A glycine on an exposed strand edge is the most distinctive residue of this site on a bacterial acyl dehydratase. It has no side chain, so a binder meets only backbone there. The binder is a 74-residue minibinder, and all structures and binding outcomes below are computed rather than measured.

Target sequence: MTGTPPLETPPLSERYFDDYVPGLAAVSAPVEVTEAAIVAFATAFDPHAMHVDPEAAREGEFGGLIASGWHTTALMMRLLVDTFLNPAASIASPGVDELRWHRPVRPGDVLRGRFSVLSATPSRSKPDRGLVRIGIELVNQDEELVMSQTMLVLQRRRPAVGGG

Starting binder: DVLGFFIIGGKEYNLSEISVEELVKAMKEFVKSLSPEKQKEYKEYFKDRKGKLPDSRPKFKKFIFRMDLWLENQ

Co-folded model of the target and the binder:
């Protein structure tokens, strides 16, 4: 064991564009989605009855309260910055591609993010950064796909040090 | 912490268990299977990253160096 180095993923706070290698992947810690959180988010941002009113939702098309898809996406973003993407090195996101909500999320569901680097392309015009394309999947406790997207993020390169 | 695996050609490799030699072998096989245009993208990627990883990541530094060396000699 003494000759084998530990896993070579830098702490999240020290991660820069240079560290994102195509194929690199990770899975987040789980998060439980609570009824209270579903109602609170939807009350502020997506106040459809199926997201804010458990009693009305039981009589609706989904047979019970479900989270807003935007709540699910916000949860994914939190898991992403806690697990994979260093927010201190993020410059901007030009957007997301192919956002899809595949399954309802219900009170008591447990979600995990699965993140992978699809590509990591240095900027030719601004040498201090590069564009990372991140494949994102959110799965539930039964390993069923809940949400997917591709996120594009400009990340800062590691500051130069002598003789790399 | 981000505990890593590596996806090469749809296969997952546990970073704590794979040697640099095995990672290089797997990546070479994958890159050889790609179109010439995609191979060029990987060549540019490894060339760009050579010398830019921190000393705290010696396995990845060695991997990048070996991949760049191989791609430059093709």

The binder's first strand pairs with the target's G23 and A25. Its second helix lies over target F17, D18, V21 and P22, while the following loop and third helix meet the target's N-terminal loop. Each trial changes the binder and is compared with the working design, the best one so far.

Trial 1 changes L to K at position 3, K to L at 59 and F to W at 60. L3 only grazes the target strand, K59 packs on target P5 and E8, and both K59 and F60 hydrogen-bond to E8 through their backbones. The predicted verdict is improved binding, and all three changes are kept. K3 pairs its backbone with target V27, and L59 packs on P5 and L7. W60 covers target L7, V21 and L24 and hydrogen-bonds to the E8 backbone. Longer strand pairing and better cover of nonpolar residues plausibly help, though no change can be credited alone.

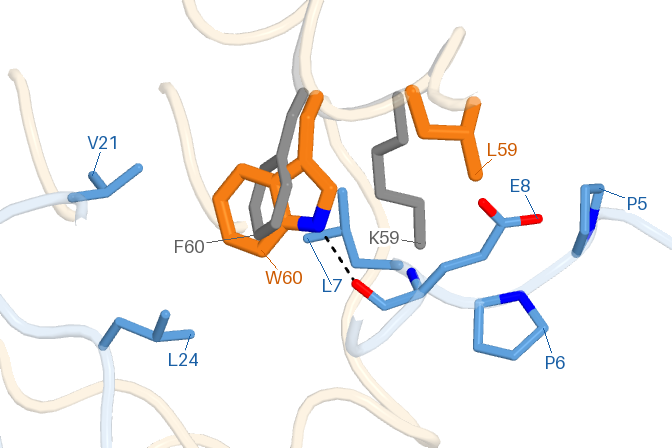
K to L at 59 and F to W at 60 near target P5, L7, E8, V21 and L24, with old side chains gray, new ones orange and target residues blue. Dashes in these pictures mark polar contacts in a single prediction; only those that persist from model to model count as bonds in the text.

Trial 2 changes F to L at position 6, L to F at 53 and R to D at 57. F6 packs on target V21, G23 and L24, L53 touches D18, and R57 forms salt bridges with E14 and D19. The variant shows a large loss in predicted affinity. L6 no longer reaches V21, F53 lies against target D18 and D19, and D57 puts a negative charge beside D19. Repulsion is a reasonable suspect, but the effects cannot be separated.

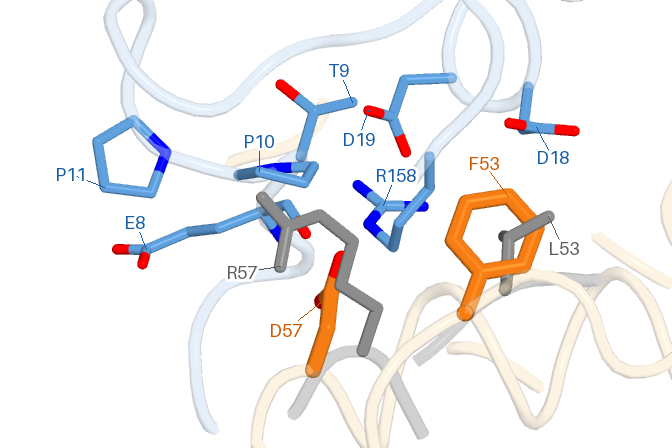
R to D at 57 and L to F at 53 near target P10, D18, D19 and R158.

Trial 3 changes F to W at position 6, the ring resting on target V21, G23 and L24. The binder's modelled hold loosens sharply, and no reliable pose emerges. The larger indole probably lacks room so close to the paired strands.

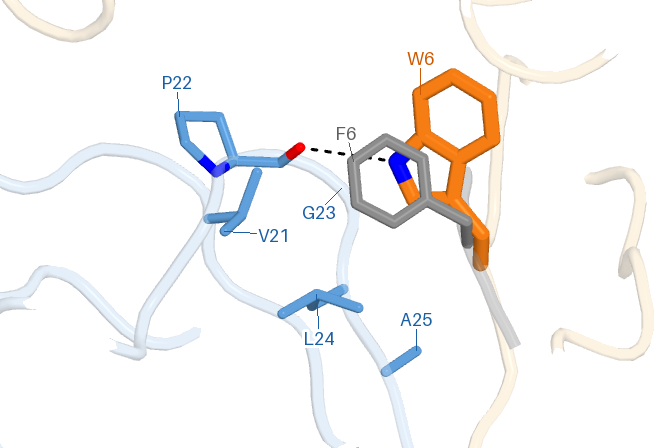
F to W at 6 near target V21, G23 and L24.

Trial 4 changes R to D at position 49. R49 packs on target F17 and D18 and hydrogen-bonds to the A120 backbone, despite the like charge of R157 nearby. The change greatly weakens predicted binding, leaving the binder without a convincing placement. Aspartate likely fails because it is short, cannot donate that hydrogen bond and brings negative charge toward D18.

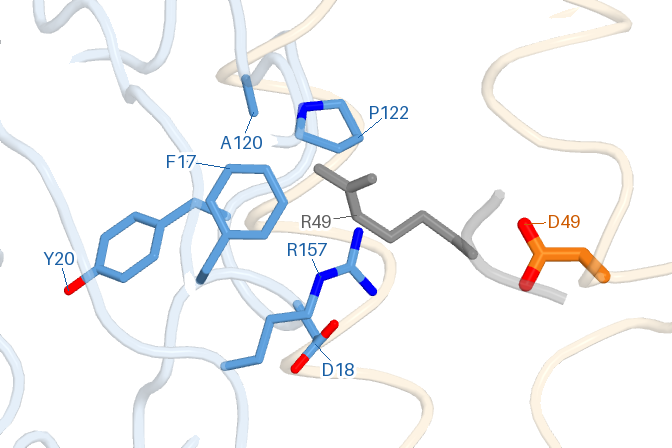
R to D at 49, shown as an overlay near target F17, D18, A120 and R157.

Trial 5 changes F to Y at position 5, P to L at 58 and L to M at 59. F5 lies across target A25 to V27, P58 has no steady contact, and L59 packs on P5 and L7. This binder is predicted to be a far weaker hit than the working design. With no dependable pose, the cause stays open, though an added hydroxyl or the loss of a helix-starting proline could contribute.

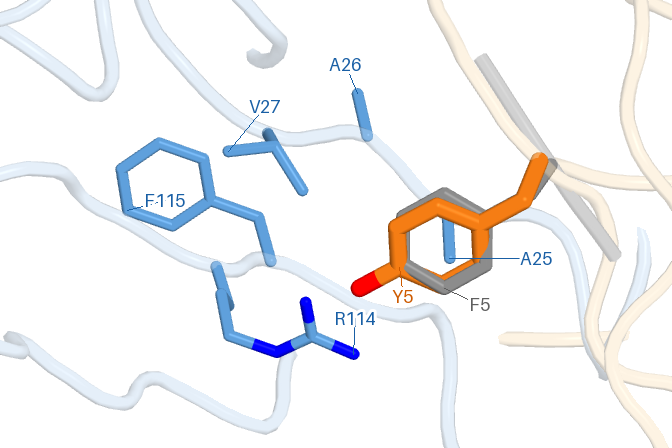
F to Y at 5, shown as an overlay near target A25, V27 and R114.

Trial 6 changes F to M at position 6, again replacing the ring on target V21, G23 and L24. Predicted binding is much better, and M6 joins the working design. It packs on only G23 and L24, while binder Y42 now reaches target P22 and binder Y45 hydrogen-bonds to the Y20 backbone. A slim, flexible side chain may let the surfaces settle together, consistent with the tryptophan result. Leucine touched the same target residues but was never tested alone.

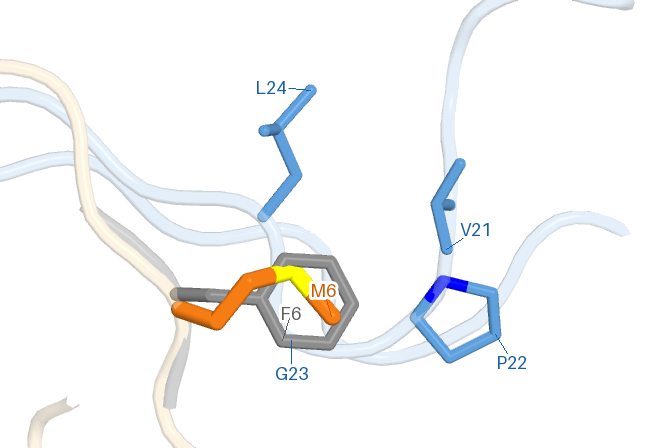
F to M at 6 near target V21, G23 and L24.

Trial 7 changes R to S at position 57, where the arginine packs on target P10 and forms a salt bridge with E14. The computed verdict is reduced binding. S57 merely brushes target E8 to P10. This acidic region seems to reward a long, positive side chain, even with target R158 nearby.

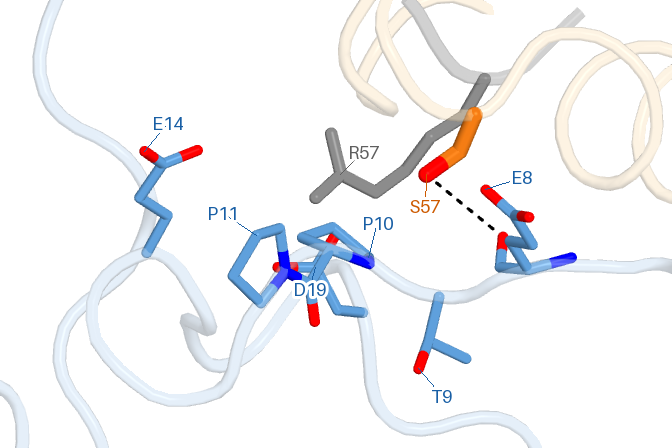
R to S at 57 near target E8, P10, E14 and D19.

Trial 8 changes D to L at position 1, Y to W at 45 and R to Q at 57. D1 hardly touches the target, Y45 packs on target P22 and bonds to the Y20 backbone, and R57 pairs with E14. Predicted affinity falls steeply. L1 remains peripheral, W45 trades the Y20 bond for one to target A120, and Q57 packs on T9 and P10 without a salt bridge. The missing charge probably contributes, although the tryptophan may also cost something.

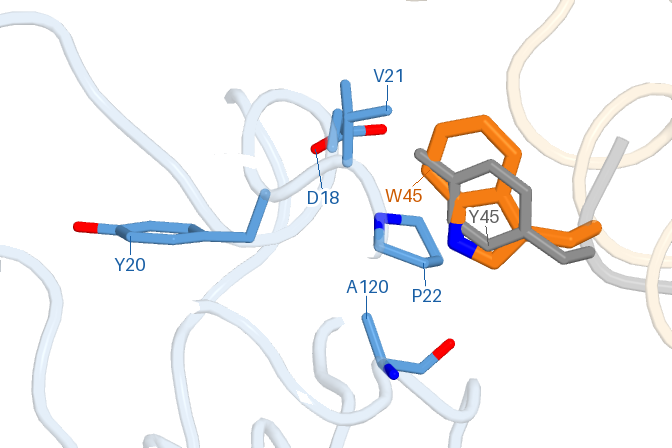
Y to W at 45 near target Y20, V21, P22 and A120.

Trial 9 changes Y to F at position 45, removing the hydroxyl from a residue that touches target P22 and bonds to Y20. The modelled hold is about unchanged, so Y45 stays. F45 loses the hydrogen bond but packs on target V21 and P22, suggesting that the ring matters more than its hydroxyl.

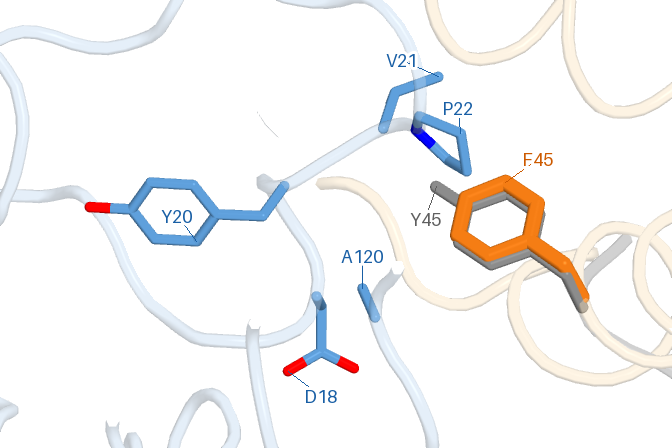
Y to F at 45 near target Y20, V21 and P22.

Trial 10 changes K to E at position 3, L to K at 59 and W to Y at 60. K3 pairs with target V27, L59 packs on P5 and L7, and W60 covers L7, V21 and L24. Together the changes greatly weaken predicted binding. E3 loses the strand pairing, and Y60 loses L24 and bonds to the backbone of target D19 instead of E8. K59 gains hydrogen bonds to target P6 and E8, but these apparently cannot make up for the losses.

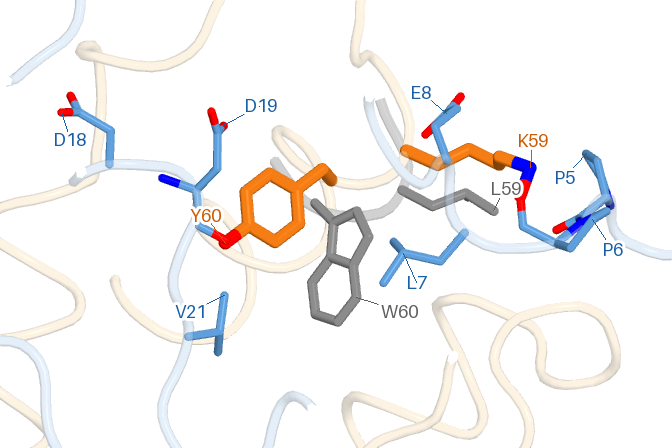
W to Y at 60 and L to K at 59 near target P6, L7, E8, D19 and V21.

Trial 11 changes F to L at position 5, which pairs its backbone with target A25 and packs along A25 to V27. The result is a stronger predicted hit, and L5 is carried forward. It keeps the backbone bond but packs only on A25, and binder S19 now touches target T4. A compact side chain may sit more easily over the small alanine, though the contacts give no clear explanation.

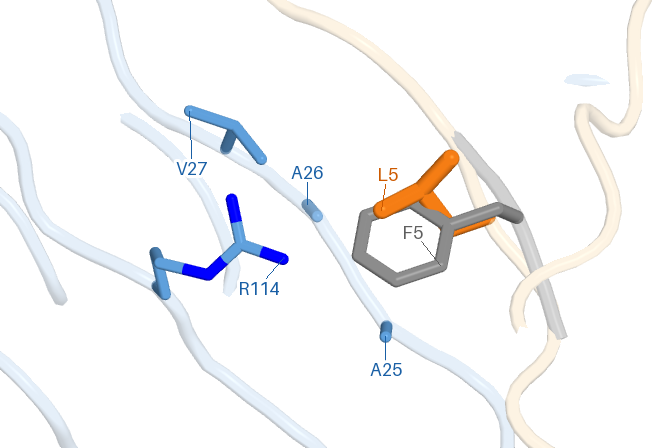
F to L at 5 near target A25, A26, V27 and R114.

Trial 12 changes K to G at position 61, which has no steady target contact. Predicted binding is worse. G61 makes no steady contact either, but binder R57 loses its bond to the target's E14 backbone, and binder P58 and L59 lose contacts with E8. Glycine probably loosens the helix that positions them.

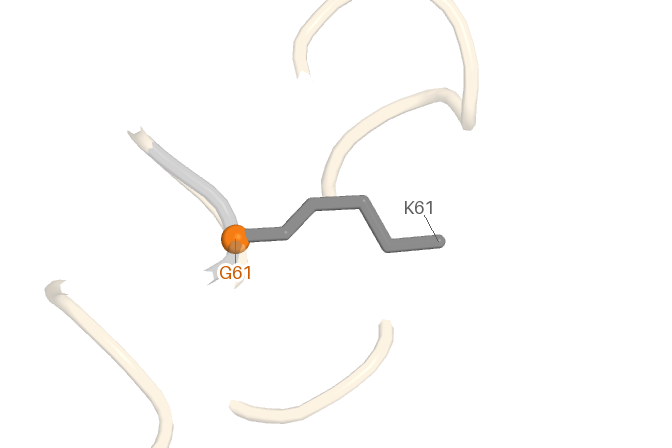
K to G at 61, with no target residue close enough to draw.

Trial 13 changes Y to V at position 45, L to A at 53 and F to D at 65. Y45 packs on target V21 and P22 and bonds to Y20, L53 skims D18 and D19, and F65 has no steady contact. The predicted verdict is greatly reduced binding. The pose shifts, V45 keeps only P22, and neither A53 nor D65 holds a contact. Removing three large side chains may disturb the binder's own packing as well as the interface.

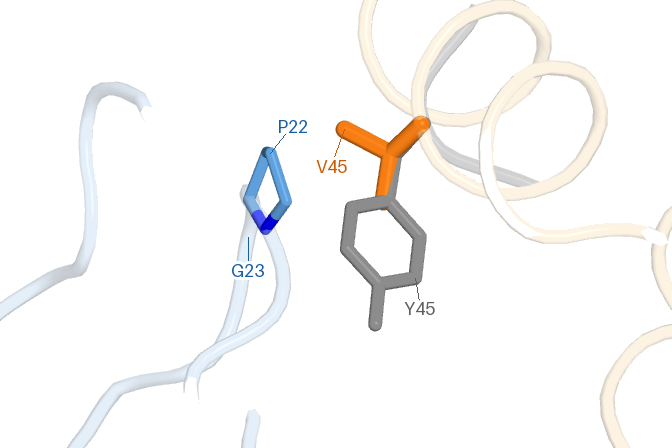
Y to V at 45, shown as an overlay near target P22 and G23.

Trial 14 changes only L to A at position 53, where the leucine lightly touches target D18 and D19. The variant shows a large loss in computed affinity. A53 packs on D18, yet binder K3, Y45 and R49 lose their hydrogen bonds to target V27, Y20 and A120. Such scattered losses suggest that leucine's size and shape support the binder's fold. This change could also account for much of trial 13.

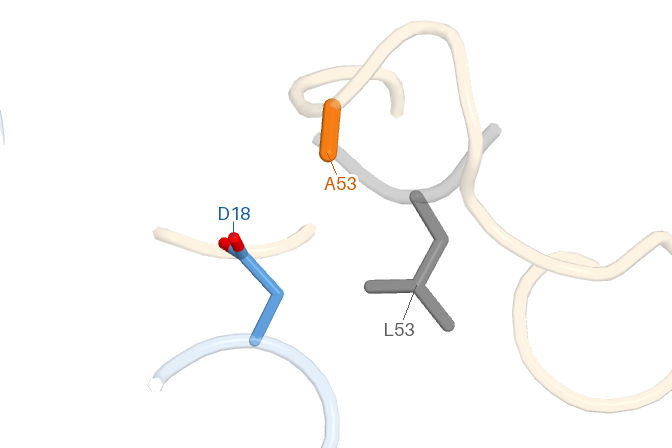
L to A at 53, shown as an overlay near target D18.

Trial 15 changes Y to P at position 45, the residue on target Y20, V21 and P22. The predicted hold loosens drastically, with no trustworthy pose. Proline removes the aromatic ring and probably kinks the second helix, which also carries binder R49.

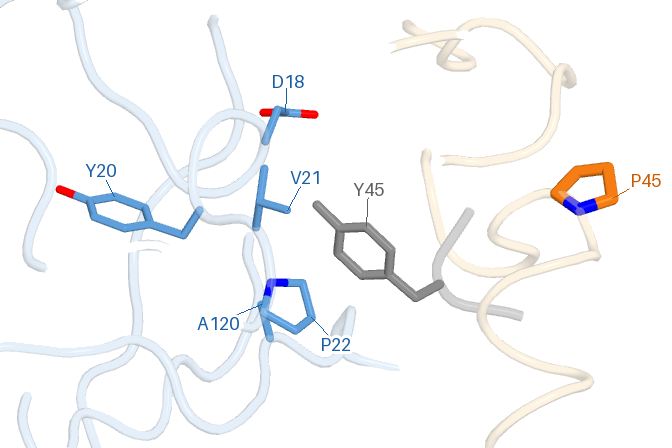
Y to P at 45, shown as an overlay near target Y20, V21 and P22.

Trial 16 changes G to I at position 4, Y to V at 45 and L to A at 53. G4 grazes target A25 and A26, Y45 rests on V21 and P22, and L53 skims D18 and D19. The combination severely weakens predicted binding and yields no reliable pose. Since A53 is damaging alone, this says little about the other two changes.

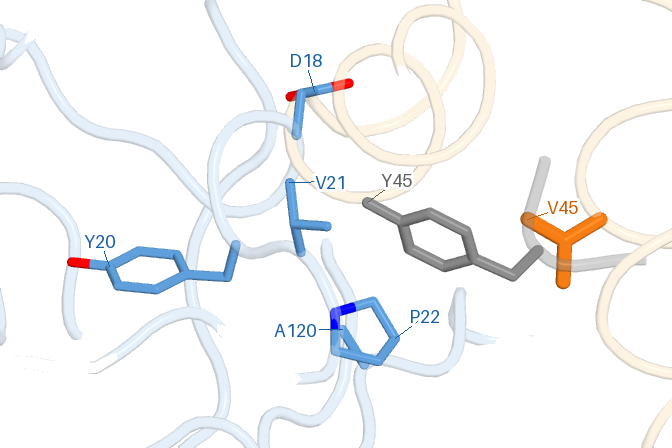
Y to V at 45, shown as an overlay near target Y20, V21 and P22.

Trial 17 changes D to S at position 1, K to N at 47 and R to S at 57. D1 touches target A29, and K47 has no steady contact. R57 now packs on target E8 and P10, bonds to the E14 backbone and forms a salt bridge with D19. This binder is a weaker predicted hit than the working design. Both serines make only glancing contact, and N47 has no steady partner. New backbone bonds elsewhere apparently do not offset the missing arginine, in line with trial 7.

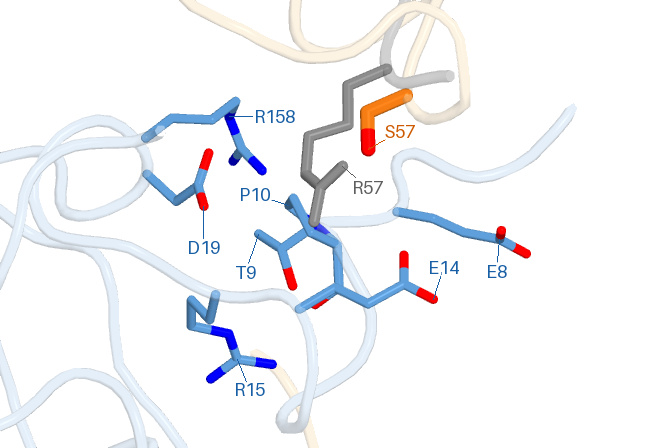
R to S at 57 near target E8, P10, E14 and D19.

Trial 18 changes D to S at position 1, I to V at 18 and R to S at 57. D1 touches target A29, I18 grazes L7, and R57 spans E8, P10, E14 and D19. Modelled binding is worse. S1 and V18 barely reach the target, and S57 retains only P10. The lost arginine is again the likeliest cause.

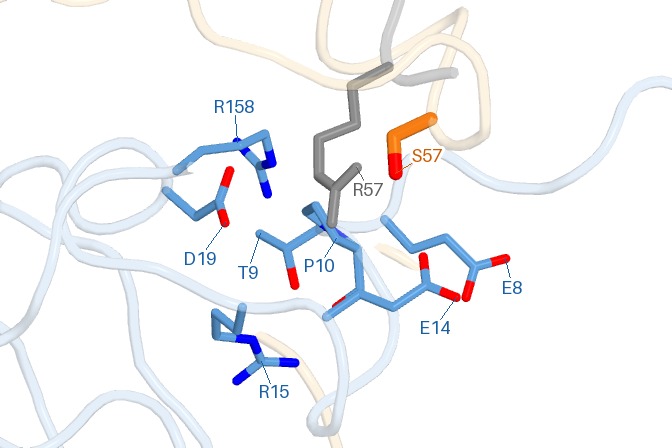
R to S at 57 near target P10, E14, D19 and R158.

Trial 19 changes P to Y at position 54, a loop residue packed on target R158. The computed verdict is sharply reduced binding, without a credible pose. Proline may fix the shape of the loop leading to binder R57, or tyrosine may simply be too bulky.

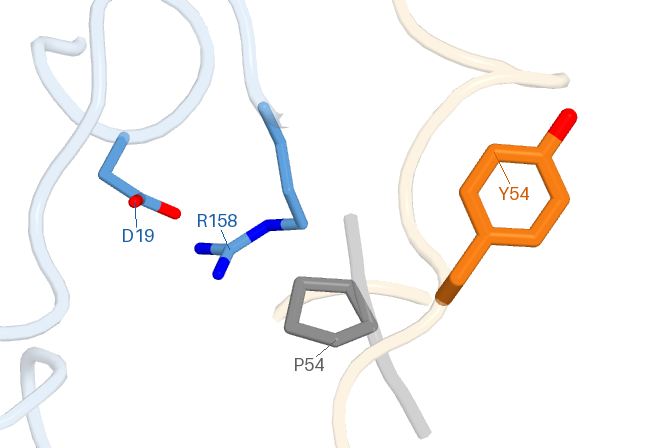
P to Y at 54, shown as an overlay near target D19 and R158.

The best design overall comes from trial 11 and carries K3, L5, M6, L59 and W60. It has a confidently modelled interface and is predicted to bind far better than the starting binder.

Final binder: DVKGLMIIGGKEYNLSEISVEELVKAMKEFVKSLSPEKQKEYKEYFKDRKGKLPDSRPLWKKFIFRMDLWLENQ

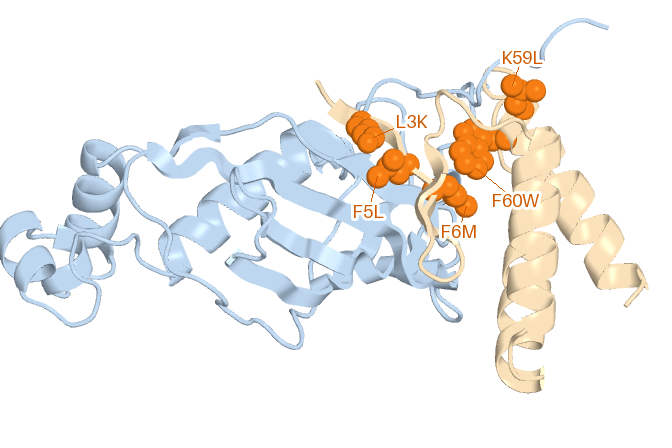
The final complex, with the target pale blue, the binder pale orange and side chains that differ from the start as orange spheres.

For this target, the predictions favor a binder strand whose positions 3, 5 and 7 pair with target V27, A25 and G23. Moderate nonpolar side chains suit it, with leucine at 5 and methionine at 6 preferred to phenylalanine. They also favor L59 and W60 over the target's nonpolar P5, L7, V21 and L24, although those changes only succeeded together with K3. Binder position 45 takes tyrosine or phenylalanine against target V21 and P22. Arginine is favored at 49, between target D18 and the A120 backbone, and at 57, near target E14 and D19.

The predictions argue against tryptophan at 6, acidic residues facing the target's acidic loop, and a short, neutral residue at 57. They also favor keeping binder L53 and P54 and avoiding proline at 45 or glycine at 61, probably because these positions help hold the binding surface in shape.